The target was an endonuclease from Alcaligenaceae, possibly a single domain of it, with this sequence: MTEATALTLVLPWPDMRLMPNRKNGRHWGGVQSAKEQARRDGRVVAAVELGRRRFIGGDRVPVKVTFMSPDRRGRDLDNLLACIKPQIDGIAKALGIDDRRFRPLVVDDGVDPAKRGYLKIEVGEL

The starting binder was a nanobody, numbered here sequentially along the chain: QVQLVETGGGLVQPGGSLRLSCTASGFPFGYLRMNWVRQAPGKGLEWLSSINPLGDDKTYADSVKGRFTISRDNAKNTLYLQMNSLQPDDTAVYFCARGPLDEDGRLFDYWGQGTQVTVSS

Co-folded model of the target and the binder:
Amino acid sequence: MTEATALTLVLPWPDMRLMPNRKNGRHWGGVQSAKEQARRDGRVVAAVELGRRRFIGGDRVPVKVTFMSPDRRGRDLDNLLACIKPQIDGIAKALGIDDRRFRPLVVDDGVDPAKRGYLKIEVGEL
Amino acid sequence: QVQLVETGGGLVQPGGSLRLSCTASGFPFGYLRMNWVRQAPGKGLEWLSSINPLGDDKTYADSVKGRFTISRDNAKNTLYLQMNSLQPDDTAVYFCARGPLDEDGRLFDYWGQGTQVTVSS
Repeated sequence: MTEATALTLVLPWPDMRLMPNRKNGRHWGGVQSAKEQARRDGRVVAAVELGRRRFIGGDRVPVKVTFMSPDRRGRDLDNLLACIKPQIDGIAKALGIDDRRFRPLVVDDGVDPAKRGYLKIEVGEL
Repeated sequence: QVQLVETGGGLVQPGGSLRLSCTASGFPFGYLRMNWVRQAPGKGLEWLSSINPLGDDKTYADSVKGRFTISRDNAKNTLYLQMNSLQPDDTAVYFCARGPLDEDGRLFDYWGQGTQVTVSS
């Protein structure tokens, strides 16, 4: 078996330095470093989970992102989704596909009972 | 640099117990599947157990099911194997390994250096 059509990935909760509404005047170096780490996390986790297989998808590769929150506070899902662009880029790189093929994109949320916070990202046939 | 370091091996009498630890660094440990494998003298590698990133999906080879328990502490970047009711044929070098379970002979991409377990009276 040398091919994969679906993967389930667990990734770190988004770094708050990547939130789109930044009112506190943070230093730009911290944001760039957070983006680079997020991109690396996405790439490494996807590459390790894929292993030696090749990812095979059609013109459209479904993606479901579930934000498993570390607490019970309500959060704006579109702001959370904006934070994970670098992680998605890293995943696409590891799979060797153009991220424009990620269609449809489904977003959901939940509460992590372990209070760590994490992302579950399902790529391919769901 | 990716590092996996196993500790906790040693000499034990039949029926005894040992707990192995594997400390990880250089990668996002809490987000990756981890495994225990062993290699007995003169034999090939034997997969023993696997645990998912969340710790709620654990699988075992038939040869160790009921005697061995895999666990992880993601806050400490550490993987564990509790081994009970050890017998002489459990004598091997034990390795932790990163990556998916591979039924088709694919290799895990990183391995520790191993820790020796010897079960002898």

Every effect described below came from comparing computer-predicted complexes, so neither the structures nor the outcomes were measured.

The first candidate combined two binder mutations, Tyr31His in CDR1 and Arg106Tyr in CDR3. Tyr31 had rested against the target's Val10, Leu11, Pro12 and Arg116, while Arg106 only grazed target Arg52. Relative to the starting design, which served as the template until something outranked it, the pair was predicted to be strongly deleterious. No reliable binding pose emerged. Tyr31 had the more extensive contacts, so its replacement by a smaller, more polar ring was the likelier cause, although the two mutations were not separated.

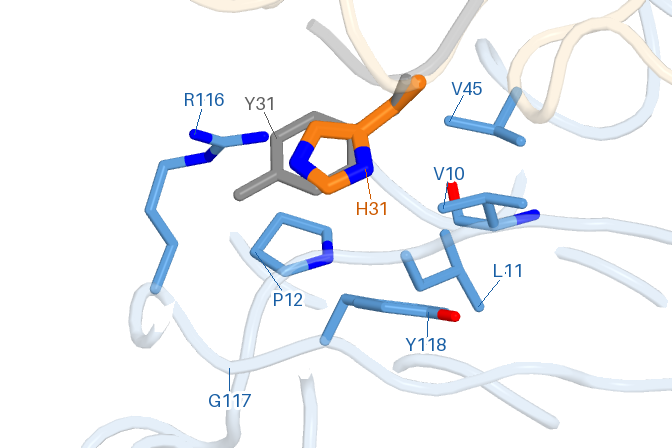
Tyr31His beside target Val10, Leu11, Pro12 and Arg116, with the old side chain in gray, the new one in orange and target residues in blue. The close-ups each come from a single predicted structure, whose polar contacts are dashed; a bond that most other predictions lack is treated as absent in the text.

Leu107Glu placed an acid at a CDR3 position where leucine had lightly brushed the target's Arg52. The mutation was predicted to be neutral, and the template stayed as it was. Glutamate made only the same marginal contact. An opposite charge near an arginine was apparently not enough when the charged groups did not pair up.

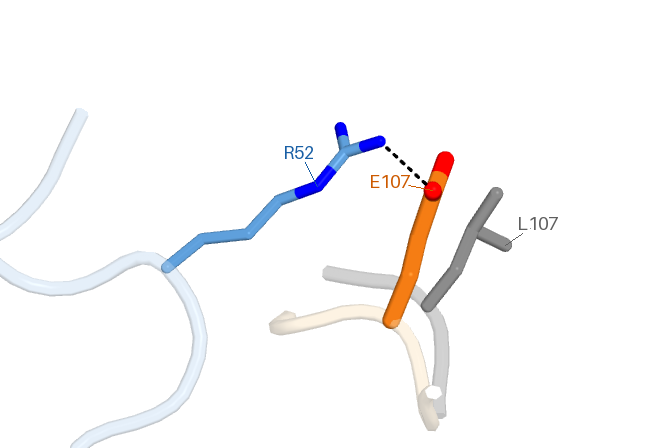
Leu107Glu next to the target's Arg52.

The next candidate carried Asp102Ser and Leu107Asp, both in CDR3. Asp102 had no persistent partner on the target, and Leu107 lay at the fringe of target Arg52. Together they were predicted to be beneficial, and this candidate became the template. Asp107 formed a salt bridge with Arg52, while Ser102 remained unengaged. Elsewhere, binder Pro100 gained contact with target Gly51, and binder Pro28 lost contact with target Val44. The shorter aspartate may have positioned its carboxylate better than glutamate had, but a contribution from Asp102Ser could not be excluded.

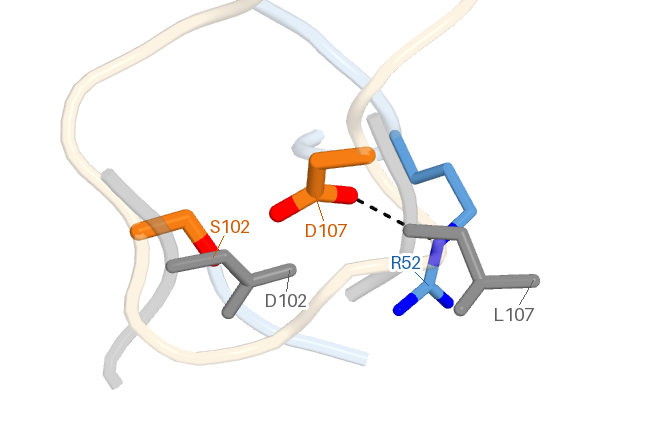
Leu107Asp and Asp102Ser, shown with target Arg52.

Tyr31Met exchanged the CDR1 ring that lay on the target's Val10, Leu11, Pro12 and Arg116 for a flexible, nonpolar chain. This single mutation was predicted to be severely damaging, and the binder could no longer be placed with confidence. Hydrophobicity alone therefore seemed insufficient here. The end of this target strand and the adjoining proline probably suited the broad, flat ring of tyrosine, perhaps with help from its hydroxyl.

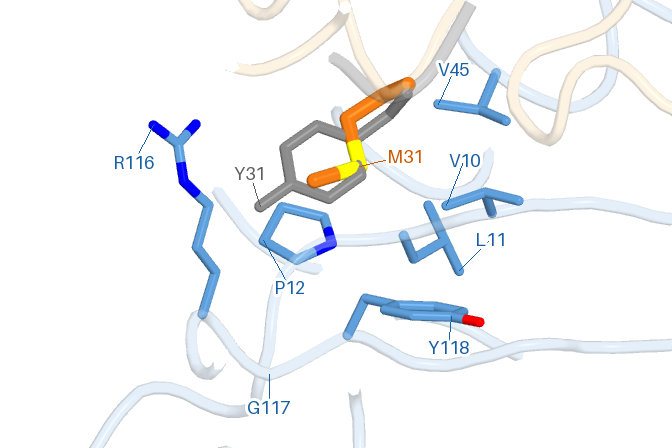
Tyr31Met among target residues including Val10, Leu11, Pro12 and Arg116.

Tyr31Gly and Leu32Phe changed neighbouring CDR1 residues at once. The tyrosine had covered the target patch around Pro12, and the leucine had met Val45 and Val48 on a target helix. The combination was predicted to be highly deleterious and was set aside. It gave no trustworthy pose. Glycine removed the side chain at position 31 altogether, which, given the methionine result, could have accounted for the loss by itself. The candidate thus said little about phenylalanine at position 32.

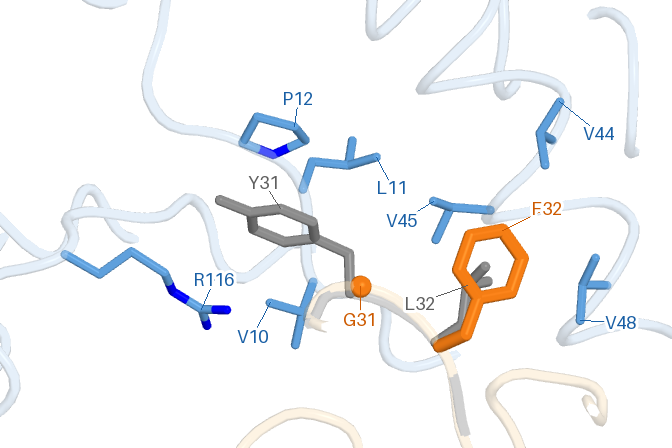
Tyr31Gly and Leu32Phe laid onto the template's pose, near target Val10, Pro12, Val45 and Val48.

In CDR3, Arg106Trp replaced a side chain that, in the current template, leaned against the target's Arg52. It was predicted to be tolerated, with no clear gain, and was not kept. The tryptophan found no lasting contact. Binder Pro28 regained target Val44, while binder Leu54 and Pro100 lost target Val10 and Gly51, respectively. The arginine's packing appeared dispensable, or its loss was offset by removing a positive charge from beside another.

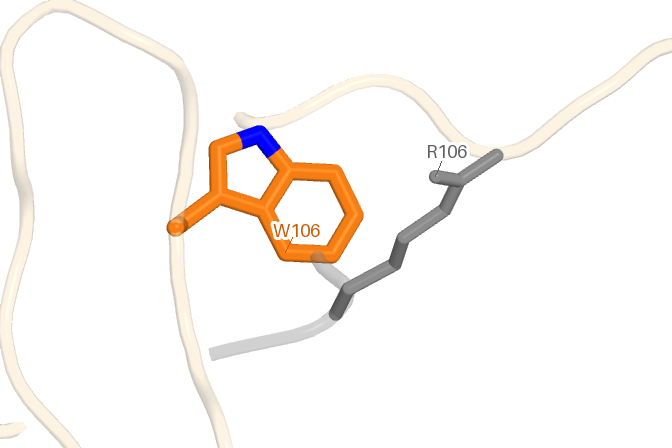
Arg106Trp with the old binder laid onto the new pose, and no target residue near enough to be drawn.

Gly105Ile added a branched side chain at a CDR3 position that had made no consistent contact with the target. The prediction was that it would be advantageous, and it was carried into the template. Isoleucine did not engage the target either, and the only new feature was a closer approach between the like charges of binder Arg106 and target Arg52. The contacts did not explain the gain. One possibility was that replacing glycine restricted the loop to more useful conformations.

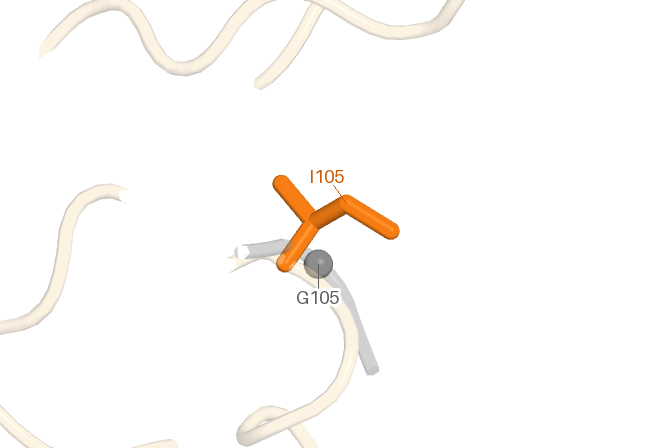
Gly105Ile, with no target residue within drawing range.

Leu32Phe was then made alone, at the CDR1 position where leucine touched the target's Val45 and Val48. Predicted to be beneficial, it joined the template. The ring kept those contacts and also reached target Val44. Binder Arg33 formed a salt bridge with target Glu49, and binder Asp107 added a hydrogen bond to the backbone of target Arg52. Meanwhile, target Arg116 lost its hydrogen bond with the backbone of binder Gly30 and its packing with binder Tyr31. Phenylalanine may have fitted the valine-rich helix face better than leucine, though with so much rearranged, no single contact could be credited. The result also pointed to Tyr31Gly as the source of the earlier double mutant's damage.

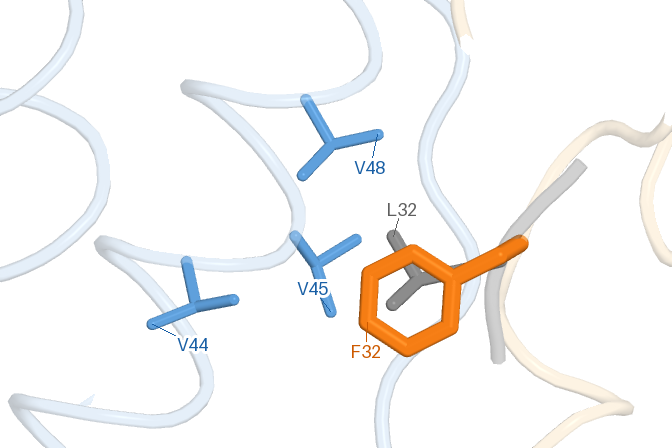
Leu32Phe against the target's Val44, Val45 and Val48.

Another candidate paired the reversion Phe32Leu with Pro53Phe in CDR2. Phe32 had spanned target Val44, Val45 and Val48, and Pro53 had sat on target Val10. This pairing was predicted to be deleterious, so the template stood. Leu32 no longer reached Val44, the salt bridge from binder Arg33 disappeared, and the CDR1 contacts with target Arg116 returned. Phe53 touched Val10 and target Tyr118, which binder Tyr31 now also met, but binder Leu54 lost its hold on both. The new ring seemed to displace its neighbour, although the reversion could also have explained the decline.

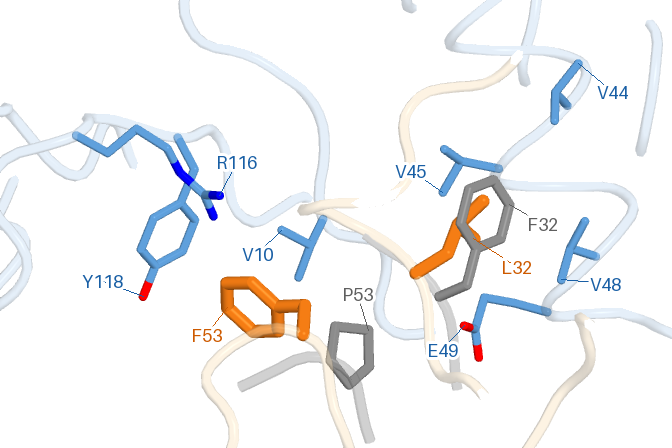
Phe32Leu and Pro53Phe, with target residues including Val10, Val44, Val45, Val48 and Tyr118.

Leu54Asp introduced a charge in CDR2, where leucine had nestled against Val10 and Tyr118 on the target's strands. The effect was predicted to be severely damaging, and no dependable complex was modelled. A carboxylate pressed against this largely nonpolar surface would probably have given up its surrounding water with little in return.

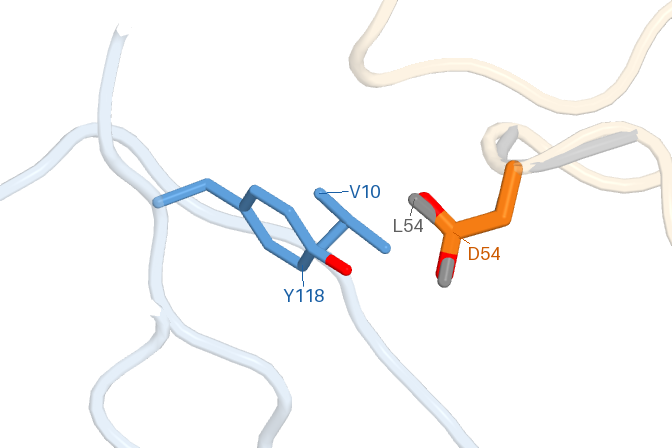
Leu54Asp superimposed on the template's pose beside target Val10 and Tyr118.

Leu54Ser put a small, uncharged polar residue in place of the same leucine, again opposite target Val10 and Tyr118. It too was predicted to be strongly deleterious, leaving the binder's placement uncertain. Because serine carried no charge, the simplest reading of both results was that the interface depended on leucine's nonpolar bulk at this spot.

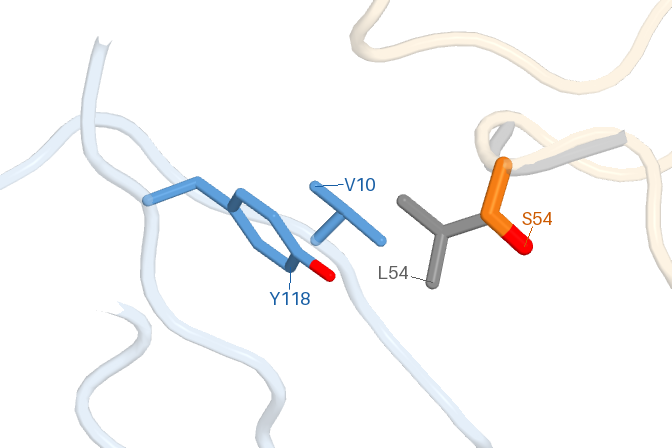
Leu54Ser laid onto the template's pose, facing target Val10 and Tyr118.

With Phe32Trp, a larger aromatic group replaced the CDR1 ring lying across target Val44, Val45 and Val48. The enlargement was predicted to be highly damaging. There was no convincing pose from which to read new contacts. The indole may have been too bulky to fit against the helix while the rest of the binder stayed seated.

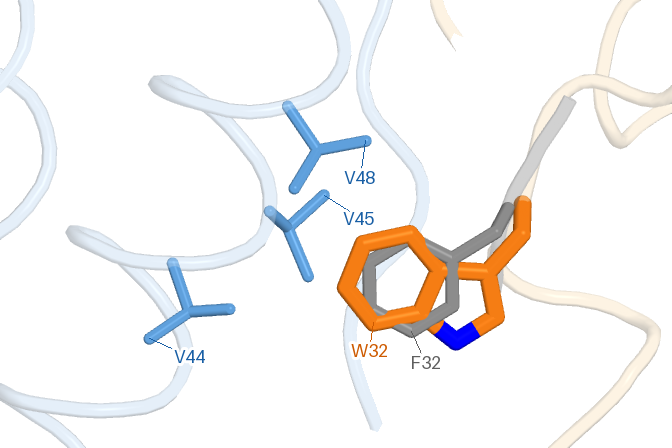
Phe32Trp alongside target Val44, Val45 and Val48.

Phe32Val offered the same target valines a small, branched side chain in place of the ring. This mutation was predicted to be neutral, and phenylalanine remained in the template. Val32 touched target Val45 and Val48, while binder Pro28 took over Val44 and binder Gly30 and Tyr31 recovered target Arg116. The binder lost the Arg33 salt bridge and the hydrogen bond from Asp107 to the target backbone. The two arrangements appeared to be of similar worth. Since valine matched phenylalanine where leucine had not, shape probably mattered as well as size.

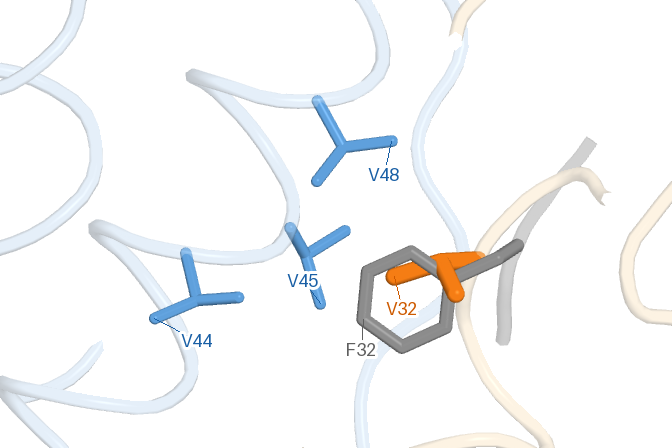
Phe32Val opposite the target's Val44, Val45 and Val48.

Asp109Leu altered a residue near the end of CDR3 that had only skimmed the target's Val48. It was predicted to be strongly deleterious. Leucine made no stable contact, and target Arg52 lost both its packing with binder Arg106 and its backbone hydrogen bond with binder Asp107, although binder Leu54 picked up target Lys120. These distant changes suggested that Asp109 helped hold CDR3 in shape, a role that its slight contact with the target would not have revealed.

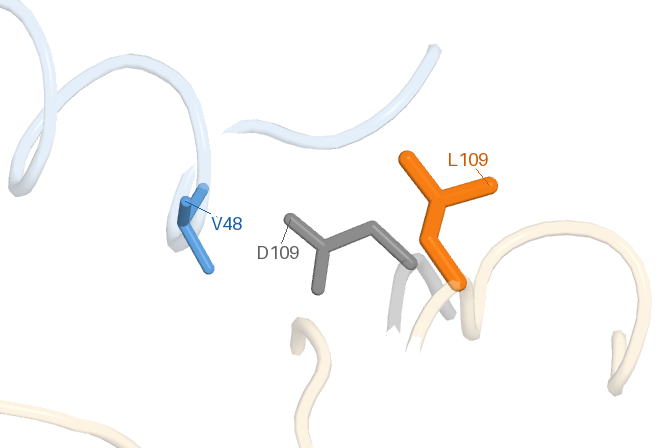
Asp109Leu near target Val48.

At the other end of CDR3, Arg98Leu replaced an arginine that had lain against the target's Val48. Severe damage was predicted. The shorter leucine scarcely reached that valine, and binder Arg106 and Asp107 lost the same interactions with target Arg52 as in the preceding candidate. Arginine's long aliphatic stem probably supplied the packing, while its charged tip may have supported the loop. A more hydrophobic residue was not automatically a better partner for a valine.

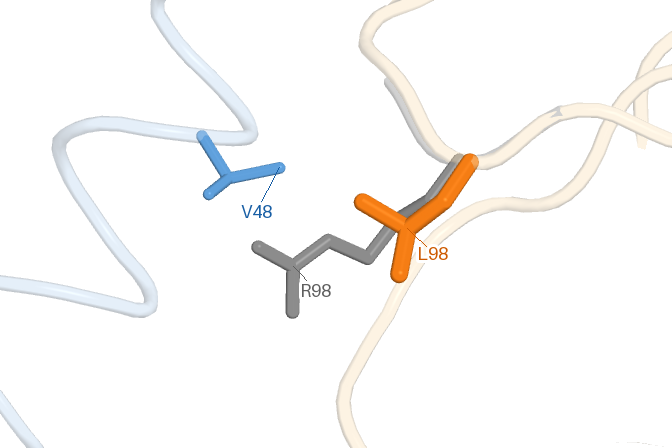
Arg98Leu beside target Val48.

Pro53Gly in CDR2 was combined with Arg98Tyr in CDR3, changing residues that had contacted target Val10 and Val48, respectively. The two together were predicted to be highly deleterious, and the complex could not be modelled reliably. Glycine may have loosened CDR2 and removed its proline's packing, or tyrosine may have been a poor substitute for the slender arginine. Their separate shares remained unknown.

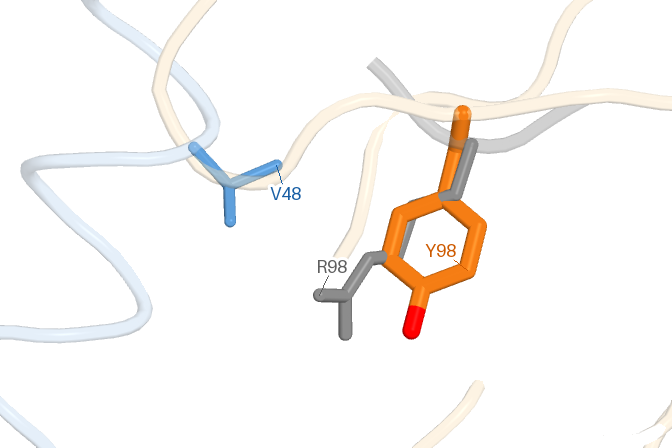
Arg98Tyr overlaid on the template's pose, with target Val48.

Pro53Phe was also tried with Asp107Leu. Pro53 had touched target Val10, while Asp107 had held target Arg52 through packing, a salt bridge and a hydrogen bond to its backbone. This candidate's mutations were predicted to be severely damaging, with no well-defined pose. Leucine could not have made either polar interaction, a plausible reason for the loss. However, Pro53Phe was never tested alone and may have contributed.

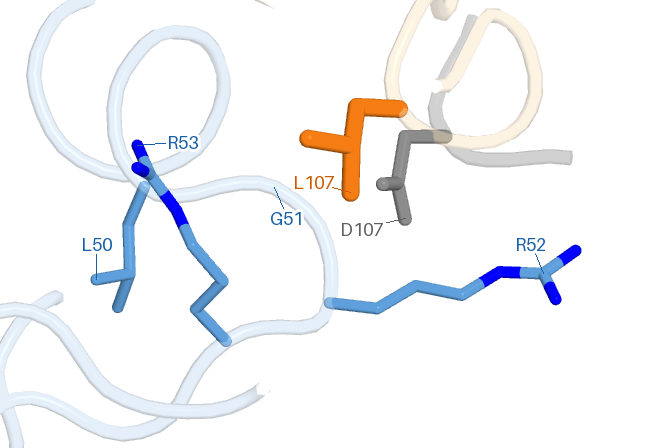
Asp107Leu with the target's Leu50, Gly51, Arg52 and Arg53.

The best design overall was the template carrying Leu32Phe, Asp102Ser, Gly105Ile and Leu107Asp. It ranked far above the starting nanobody in the predictions, and its interface was modelled with confidence.

Its sequence was: QVQLVETGGGLVQPGGSLRLSCTASGFPFGYFRMNWVRQAPGKGLEWLSSINPLGDDKTYADSVKGRFTISRDNAKNTLYLQMNSLQPDDTAVYFCARGPLSEDIRDFDYWGQGTQVTVSS

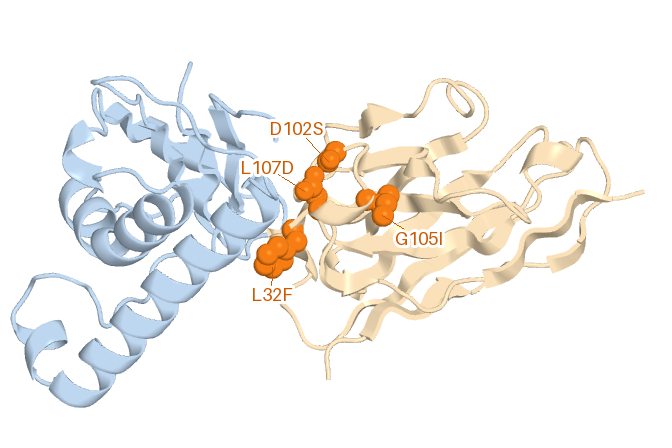
The whole final complex, with the target in pale blue, the binder in pale orange and side chains that differ from the start as orange spheres.

Taken together, the predictions favored a binder that covered the target's nonpolar strand and helix surfaces and paired with the charges beside them. On the strand side, that meant binder Tyr31 over target Val10, Leu11 and Pro12, with binder Pro53 on Val10 and the hydrophobic Leu54 on Val10 and Tyr118. On the helix, it meant phenylalanine or valine at binder position 32, and the long Arg98 reaching target Val48. Among the charged contacts, the best design paired binder Asp107 with target Arg52, and binder Arg33 with target Glu49, though the latter bridge could be traded for other contacts. The predictions also favored Ile105 and Asp109 in the binder, possibly for the shape they gave CDR3, while position 106 accepted tryptophan.

The binder mutations that the predictions argued against were methionine at position 31, and probably histidine or glycine there, small polar or acidic residues at 54, tryptophan at 32, and leucine at 98 or 109. Replacing Pro53 or Asp107 was also disfavored, although that evidence came only from paired mutations.